A histidine on a β-strand, surrounded by tyrosines and aliphatic side chains, marked the site addressed on the cyclin-dependent kinases regulatory subunit from Panpulmonata. The binder was a helical minibinder of 63 residues. All structures and outcomes described here were model predictions, and experiments might show otherwise.

Target sequence: MLDGKKAECRGKKIINKFTEEEMSSLQKQIYYSDKYTDDEYEYRHVLLPKEIAKLVPKTHLMSETEWRSIGVQQSHGWVHYMRHDPEPHVLLFRRKLPDK

Starting binder sequence: NEEEEIREEIEFNSALLWVAREPLRRGVSRRAIYRAHMKFINSLENPIVRSYLAERLLEVLSQ

A model of the two together, with the target as the first chain:
Amino acid sequence: MLDGKKAECRGKKIINKFTEEEMSSLQKQIYYSDKYTDDEYEYRHVLLPKEIAKLVPKTHLMSETEWRSIGVQQSHGWVHYMRHDPEPHVLLFRRKLPDK
Amino acid sequence: NEEEEIREEIEFNSALLWVAREPLRRGVSRRAIYRAHMKFINSLENPIVRSYLAERLLEVLSQ
């Protein structure tokens, strides 16, 4: 949970029809890869179960508010930077490495 | 039927194979990619699906 900081949900949000119990169960099915790096960024891919994958927008890369709203739970700073249109259930994330 | 369900699961999870090529392109070691991807493959319930994807992963990484 975010400690003491409230995120404004004024950007895009993804509407889902899952109950809290269903969402909790589906969140446990999300697979988070180990991280991998180049000189500037660290990367991770996330595989969504089919039920959540249906929520992924086909028109744009998701903001942090959006991918959190479909159940992805990871630290701040991850950017959904690439789409693989044939396989929308695969989310590619990167985050700039700290200086040094 | 069972064969169709296996085929559908393989097709859906073959995205893993595409994603393995991305870190490979960026110079990540083949061992690290293999380890990370086998973690996901081993979480799959169907042993036929696991075996197929594991073989395909090795083929991708042996290029």
């Amino acid at each position: 949970m975010l400690d003491g900081k409230k995120a404004e949900c004024r950007g895009k949000k993804i509407i889902n029809k899952f109950t809290e119990e269903e969402m909790s169960s589906l969140q446990k099915q999300i697979y988070y890869s180990d991280k991998y790096t180049d000189d500037e960024y660290e990367y991770r891919h996330v595989l969504l179960p089919k039920e959540i994958a249906k929520l992924v927008p086909k028109t744009h890369l998701m903001s942090e508010t959006e991918w959190r709203s479909i159940g992805v739970q990871q630290s701040h700073g991850w950017v959904h930077y690439m789409r693989h249109d044939p396989e929308p259930h695969v989310l590619l994330f990167r985050r700039k490495l700290p200086d040094k | 039927n069972e064969e169709e369900e296996i085929r559908e699961e393989i097709e859906f999870n073959s995205a893993l194979l595409w994603v393995a090529r991305e870190p490979l392109r960026r110079g990540v070691s083949r061992r690290a990619i293999y380890r990370a991807h086998m973690k996901f493959i081993n979480s799959l319930e169907n042993p036929i699906v696991r075996s197929y994807l594991a073989e395909r992963l090795l083929e991708v990484l042996s290029q």

In the starting model, binder helix 1 lay across that histidine, His45, and the target's strand residues Val90 and Leu92, and reached the target loop carrying Glu87 and His89. Helix 2 met target Tyr31, Asp34 and Leu47. Each variant was made from, and compared with, the best design at that point, called the working design.

With S51A, in binder helix 3, predicted binding held steady. Neither serine nor alanine kept a consistent contact with the target, so the hydroxyl appeared to contribute little to the interface. The starting sequence remained the working design.

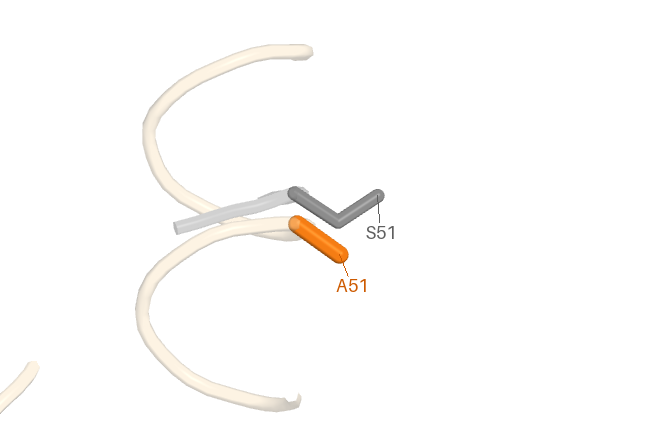
Close-up of S51A, with the old side chain gray and the new one orange; target residues, blue elsewhere, are too distant to be drawn. Throughout, dashed lines are the polar contacts of just the one model drawn; some don't hold up in repeat predictions, and the text doesn't count them.

F40H, within the binding region of helix 2, was predicted to favor binding. Phenylalanine had rested against target Tyr31 and Leu47, and histidine kept both contacts while adding a backbone hydrogen bond with Tyr31. Elsewhere, binder Val28 gained contact with target Thr37 and Tyr43, and binder Ala36 with target Tyr36. A smaller, more polar ring may have let this part of the binder settle closer. F40H was carried forward.

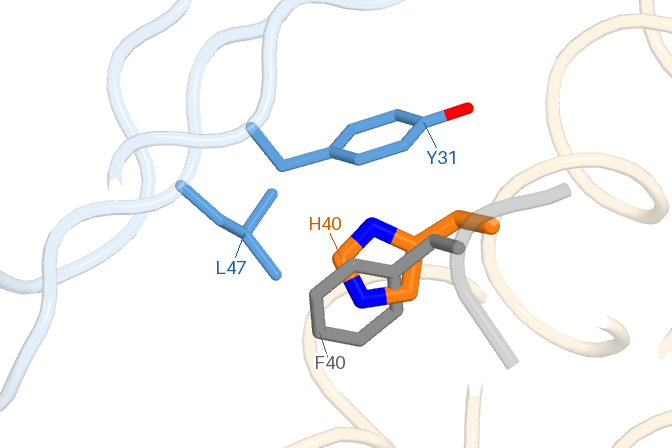
F40H with target Tyr31 and Leu47.

For H37F, also in helix 2, the computed call was far better. Histidine had touched only target His45, whereas phenylalanine lay against both His45 and Tyr36, and binder Leu16 now reached target His45 too. A nonpolar ring probably filled the space by these aromatic residues better, without the cost of burying polar nitrogens. H37F joined F40H in the working design.

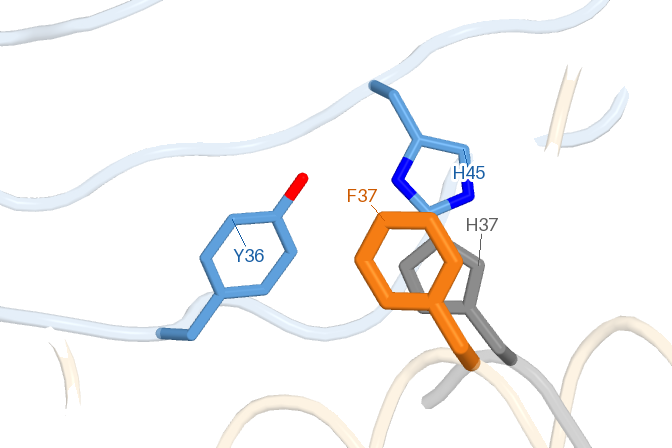
H37F with target Tyr36 and His45.

The predicted binding verdict on F12L, in helix 1, was greatly worsened. Phenylalanine had spanned target Leu47, Lys50 and His89. Leucine retained the contact and backbone hydrogen bond with His89 but fell short of the others, and a new contact between binder Trp18 and target Leu92 did not compensate. A branched side chain seemed a poor substitute for a flat ring here, and Phe12 was kept.

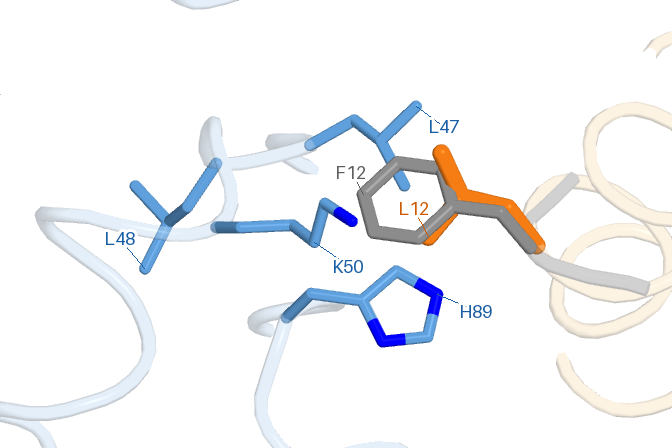
F12L with target Leu47, Leu48, Lys50 and His89.

With A15L, in helix 1, predicted binding weakened sharply. The alanine had sat against target Glu87, His89 and Val90. The leucine variant could not be placed reliably on the target, so its contacts could not be read. Crowding at a point of close approach was a plausible cause, and the edit was dropped.

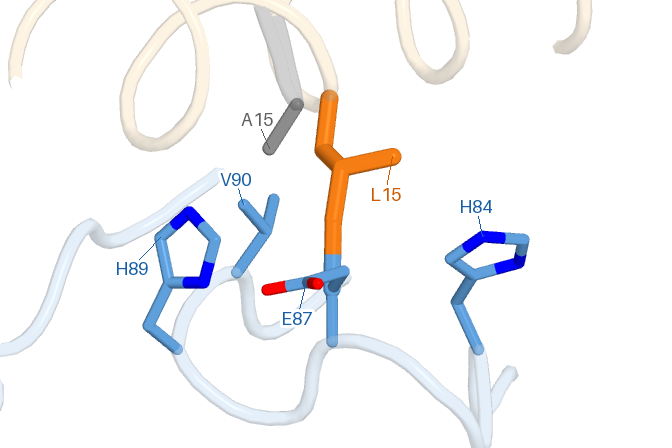
A15L with target His84, Glu87, His89 and Val90.

A15H, at the same position in the binding region, strongly disfavored binding in the model. Histidine touched target His84, Glu87 and His89 and formed a hydrogen bond to Glu87, but gave up alanine's contact with Val90. The added polar interaction apparently could not pay for fitting a ring where a methyl group had been. Ala15 stayed.

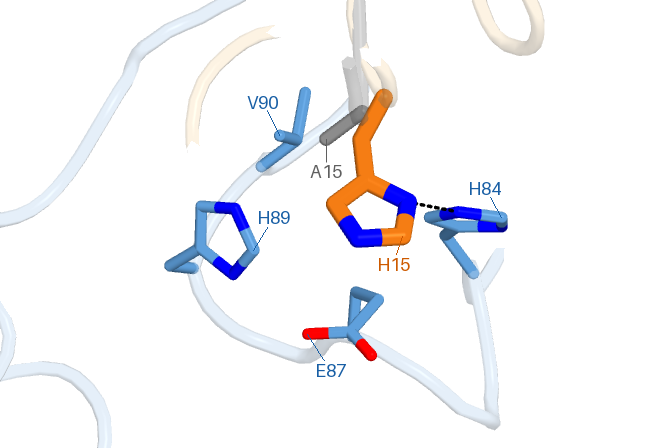
A15H with target His84, Glu87, His89 and Val90.

For P23A, further along helix 1, the computed call was better. Both residues lay against target Tyr36, and the contact changes came elsewhere. Binder Trp18 gained target Leu92, binder Arg26 replaced Glu22 against target Tyr81, and binder His40 lost its backbone hydrogen bond with target Tyr31. Proline lacks the amide hydrogen that a regular helix uses, so alanine may have let the helix seat more favorably while remaining small. P23A was carried forward with F40H and H37F.

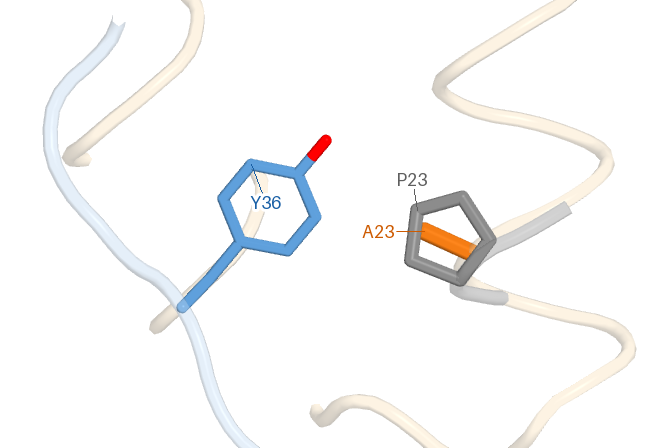
P23A with target Tyr36.

The predicted verdict on F12L, now made in the design containing Ala23, was worsened binding. Leucine again held on to target His89, backbone hydrogen bond included, and lost Leu47 and Lys50. The same loss in two backgrounds suggested a local cause, and the working design was unchanged.

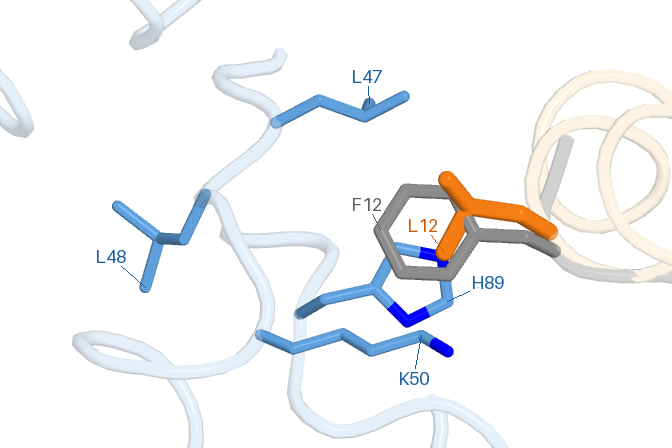
F12L beside target Leu47, Leu48, Lys50 and His89.

With H40F, which restored the starting residue in helix 2, modelled binding weakened greatly. In the working design, binder His40 formed a hydrogen bond to target His45 besides touching Tyr31 and Leu47. Phenylalanine preserved the latter contacts but could not make the bond. Binder Leu16 gained target Leu47, while binder Phe12, Val19 and Ala36 lost target Leu47, Val90 and Tyr36, respectively. Taken with the forward edit, this suggested that a ring capable of hydrogen bonding helped to position both helices. His40 was retained.

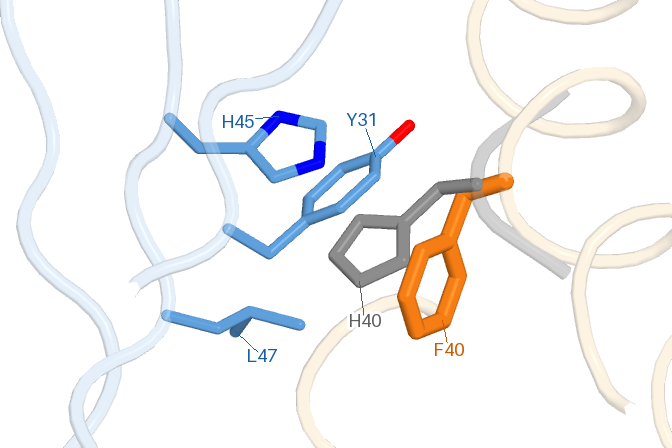
H40F with target Tyr31, His45 and Leu47.

A15P, within the binding region of helix 1, had a neutral influence on predicted binding. Proline kept target Glu87 and Val90 but not His89, and binder Val19 lost its contact with target Val90. That compact proline was tolerated, unlike leucine or histidine, implied that size mattered more here than helix propensity. The working design kept alanine.

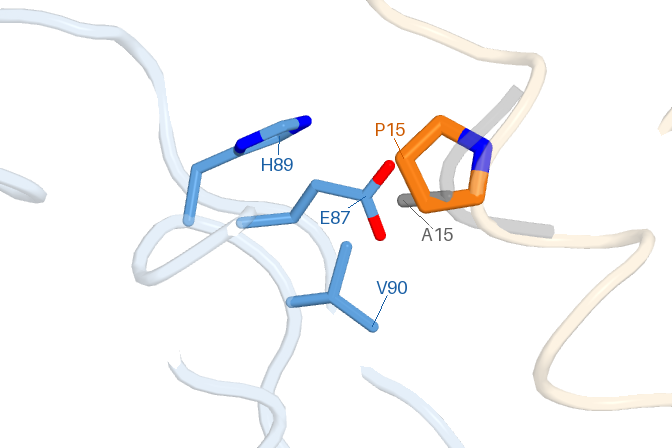
A15P with target Glu87, His89 and Val90.

For R35Y, in helix 2, the computed call was no difference. Neither side chain engaged the target in a lasting way, which probably explained why exchanging a positive charge for an aromatic ring mattered so little. The edit was not adopted.

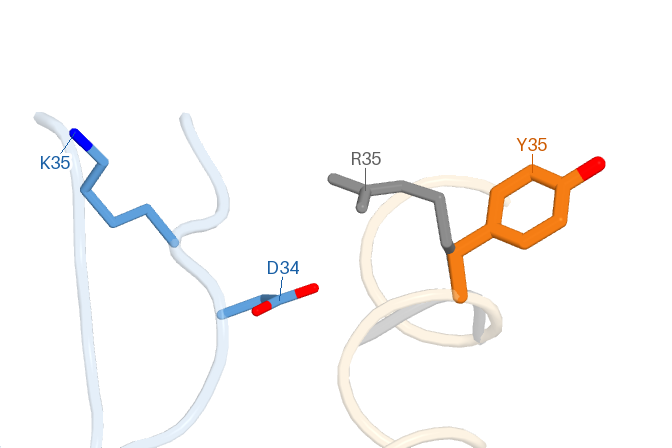
R35Y with target Asp34 and Lys35.

The predicted binding verdict on K39R, in helix 2, was steady. Lysine had lain alongside target Asp34 and formed a salt bridge with it. Arginine lost the close packing but preserved the bridge, suggesting that either positive group could serve this acidic loop residue. Lys39 remained.

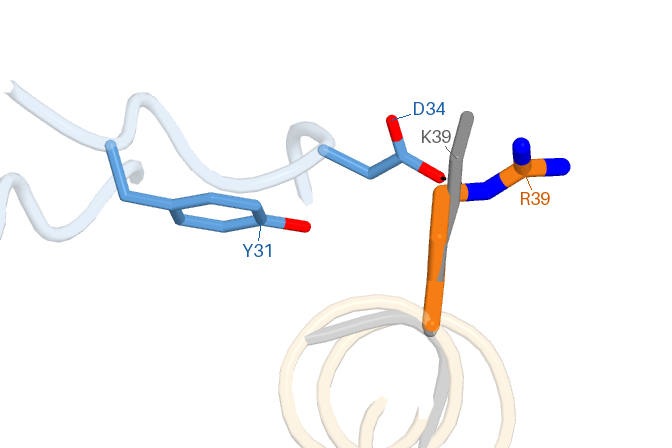
K39R with target Tyr31 and Asp34.

With G27E, in the loop following helix 1, computed binding was about the same. Glycine and glutamate alike only grazed target Asp38. The new carboxylate presumably stayed far enough away to avoid much repulsion, and it found no partner of its own. Gly27 was kept.

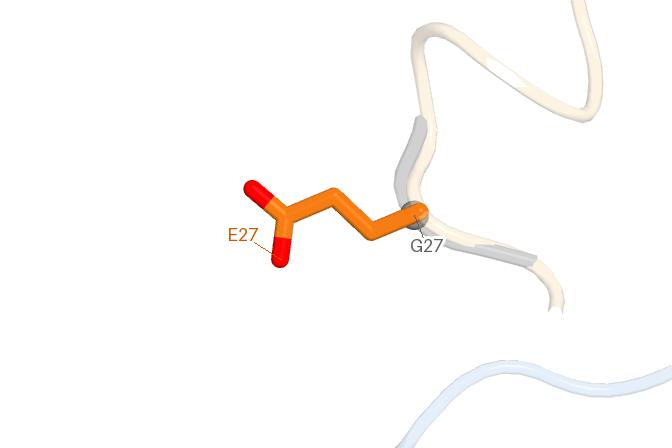
G27E, with no target residue near enough to be drawn.

K39Y, within the binding region of helix 2, was predicted to disfavor binding. The salt bridge to target Asp34 disappeared, and tyrosine made only glancing contact with that residue and Tyr31. Binder Val19 also lost target Val90. Set beside the neutral arginine variant, this pointed to positive charge as the useful property at position 39. The edit was discarded.

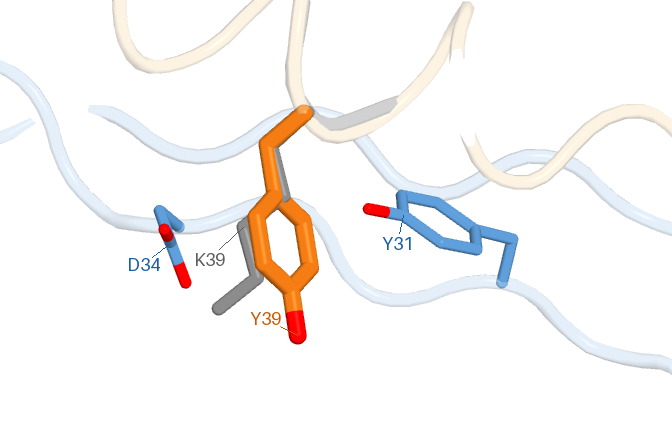
K39Y with target Tyr31 and Asp34.

For S43I, in helix 2, the computed call was worse. Serine had merely brushed target Tyr31, whereas isoleucine rested against it. A hydrophobic side chain on an aromatic ring would ordinarily look favorable, and the contacts did not explain the decline. Ser43 stayed in the working design.

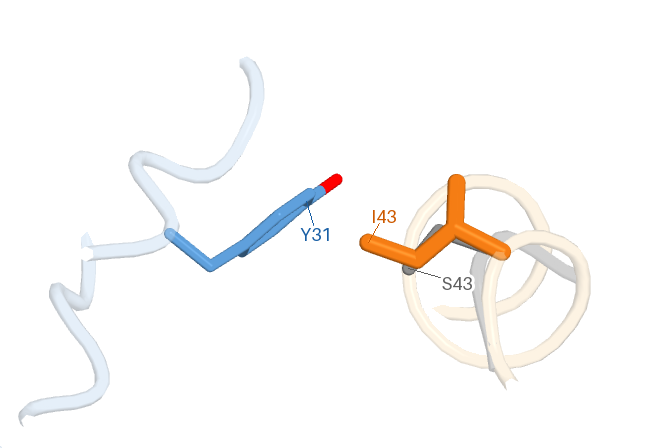
S43I with target Tyr31.

The predicted verdict on V28M, in the loop between helices 1 and 2, was worsened binding. Methionine met the same target residues as valine, namely Tyr36, Thr37 and Tyr43. Binder Ala36 gained target Asp34, but binder Val19 lost target His45, and binder Arg26 lost target Tyr43 and Tyr81. The longer side chain may have nudged the end of helix 1 away from the surface. Val28 was retained.

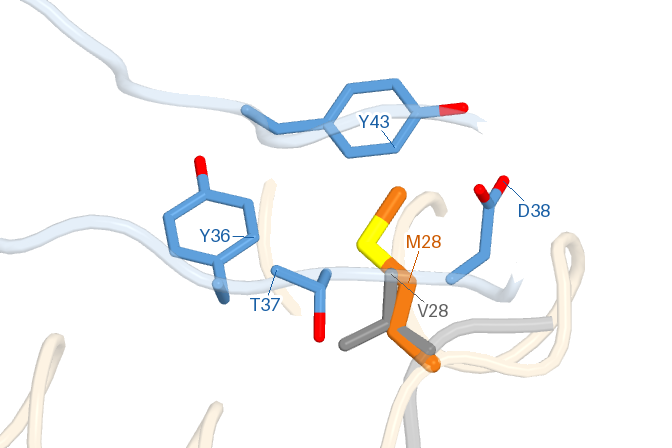
V28M with target Tyr36, Thr37, Asp38 and Tyr43.

With A15W, in helix 1, predicted binding fell steeply. Tryptophan kept target Glu87 and Val90, lost His89, and extended to His45 and Leu47. Meanwhile binder Phe12 lost target Leu47 and Lys50, and binder Leu16 lost target His45. The indole appeared to take surface that its neighbors had been using, in keeping with a size limit at this position. The edit was not kept.

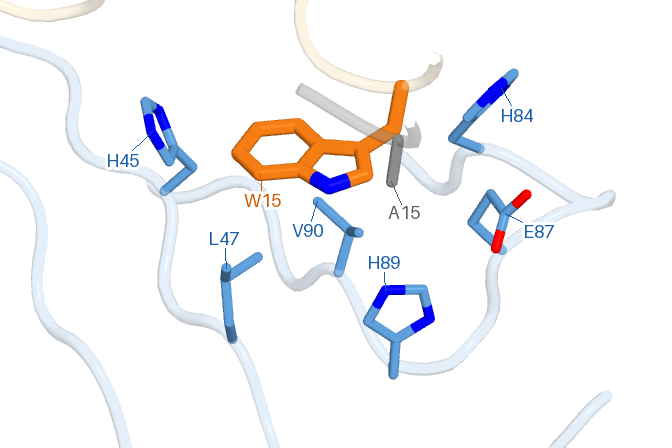
A15W with target His45, Leu47, His84, Glu87, His89 and Val90.

F12H, within the binding region of helix 1, had a neutral influence on modelled binding. Histidine kept the contact and backbone hydrogen bond with target His89 but lost Leu47 and Lys50. Binder His40 regained its backbone hydrogen bond with target Tyr31, while binder Leu16 and Val19 lost target His45 and Val90, respectively. Leucine had fared worse with the same direct contacts, so losing target Leu47 and Lys50 could not alone explain its penalty. A flat aromatic ring may have been what counted. Phe12 remained.

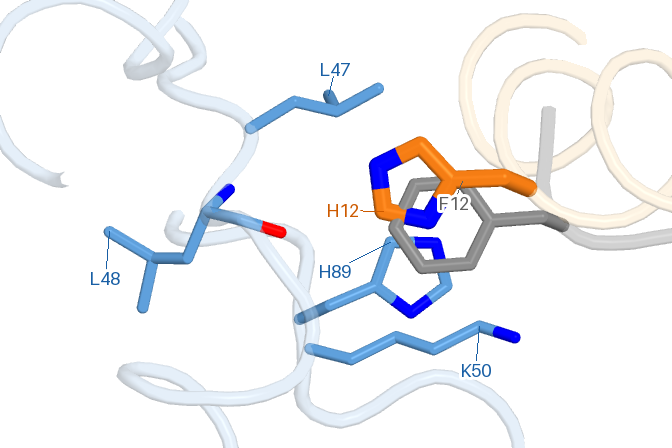
F12H with target Leu47, Leu48, Lys50 and His89.

For A23Y, in helix 1, the computed call was far worse. Alanine had touched only target Tyr36. Tyrosine also reached Tyr43, His45 and Leu92, and formed hydrogen bonds to the backbone and side chain of His45. Binder Trp18 gained target Arg83 and Val90, and binder Glu22 gained target Leu92, but binder Leu16, Val19 and Arg26 lost target His45, Val90 and Tyr81, respectively. The bulky ring probably won its contacts by shifting the helix out of a better position. Ala23 was kept.

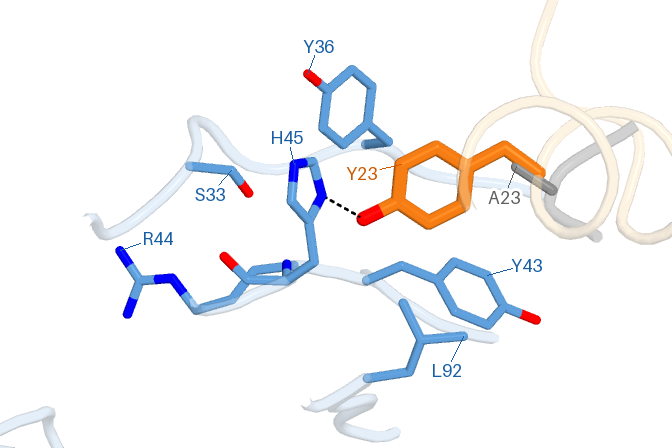
A23Y with target Ser33, Tyr36, Tyr43, Arg44, His45 and Leu92.

The best design overall was P23A+H37F+F40H. Its predicted binding was far better than that of the starting binder, and its interface was modelled with confidence.

Final binder sequence: NEEEEIREEIEFNSALLWVAREALRRGVSRRAIYRAFMKHINSLENPIVRSYLAERLLEVLSQ

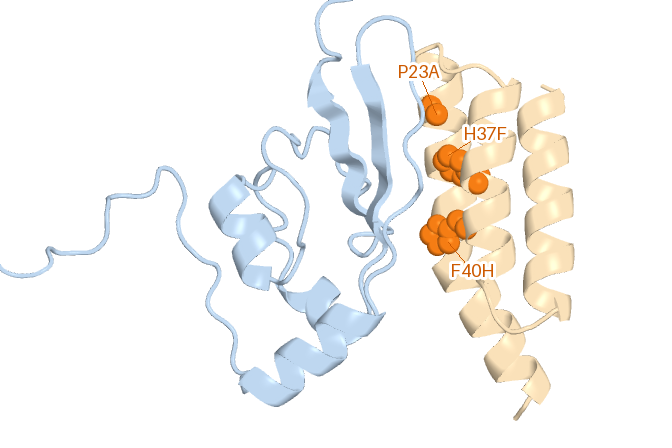
The final complex, with the target pale blue, the binder pale orange and the side chains of P23A+H37F+F40H as orange spheres.

Overall, the predictions favored a binder that laid two helices closely over target His45 and the surrounding Tyr31, Tyr36 and Leu47. On binder helix 2, they favored a nonpolar aromatic ring at position 37, against target Tyr36 and His45, and a histidine at position 40, able to hydrogen-bond to target His45. The same exchange between phenylalanine and histidine thus paid off in opposite directions one helical turn apart. Position 39 called for a positive charge, lysine or arginine, facing target Asp34.

On binder helix 1, the predictions favored an aromatic ring at position 12 beside target His89, a compact residue at position 15 against target Glu87 and Val90, and alanine at position 23 against target Tyr36. Binder Leu16, Trp18 and Val19 supplied further hydrophobic contact, and Glu22 and Arg26 also met the target, although none of these was varied. In the following loop, valine was preferred to methionine at position 28. The edits at binder positions 27, 35 and 51, which had little or no target contact, made no appreciable difference. The changes to avoid were bulk at positions 15 and 23, leucine at 12, isoleucine at 43, and loss of the charge at 39 or the polar ring at 40. Larger side chains that gained contacts while displacing those of their neighbors were predicted to weaken binding.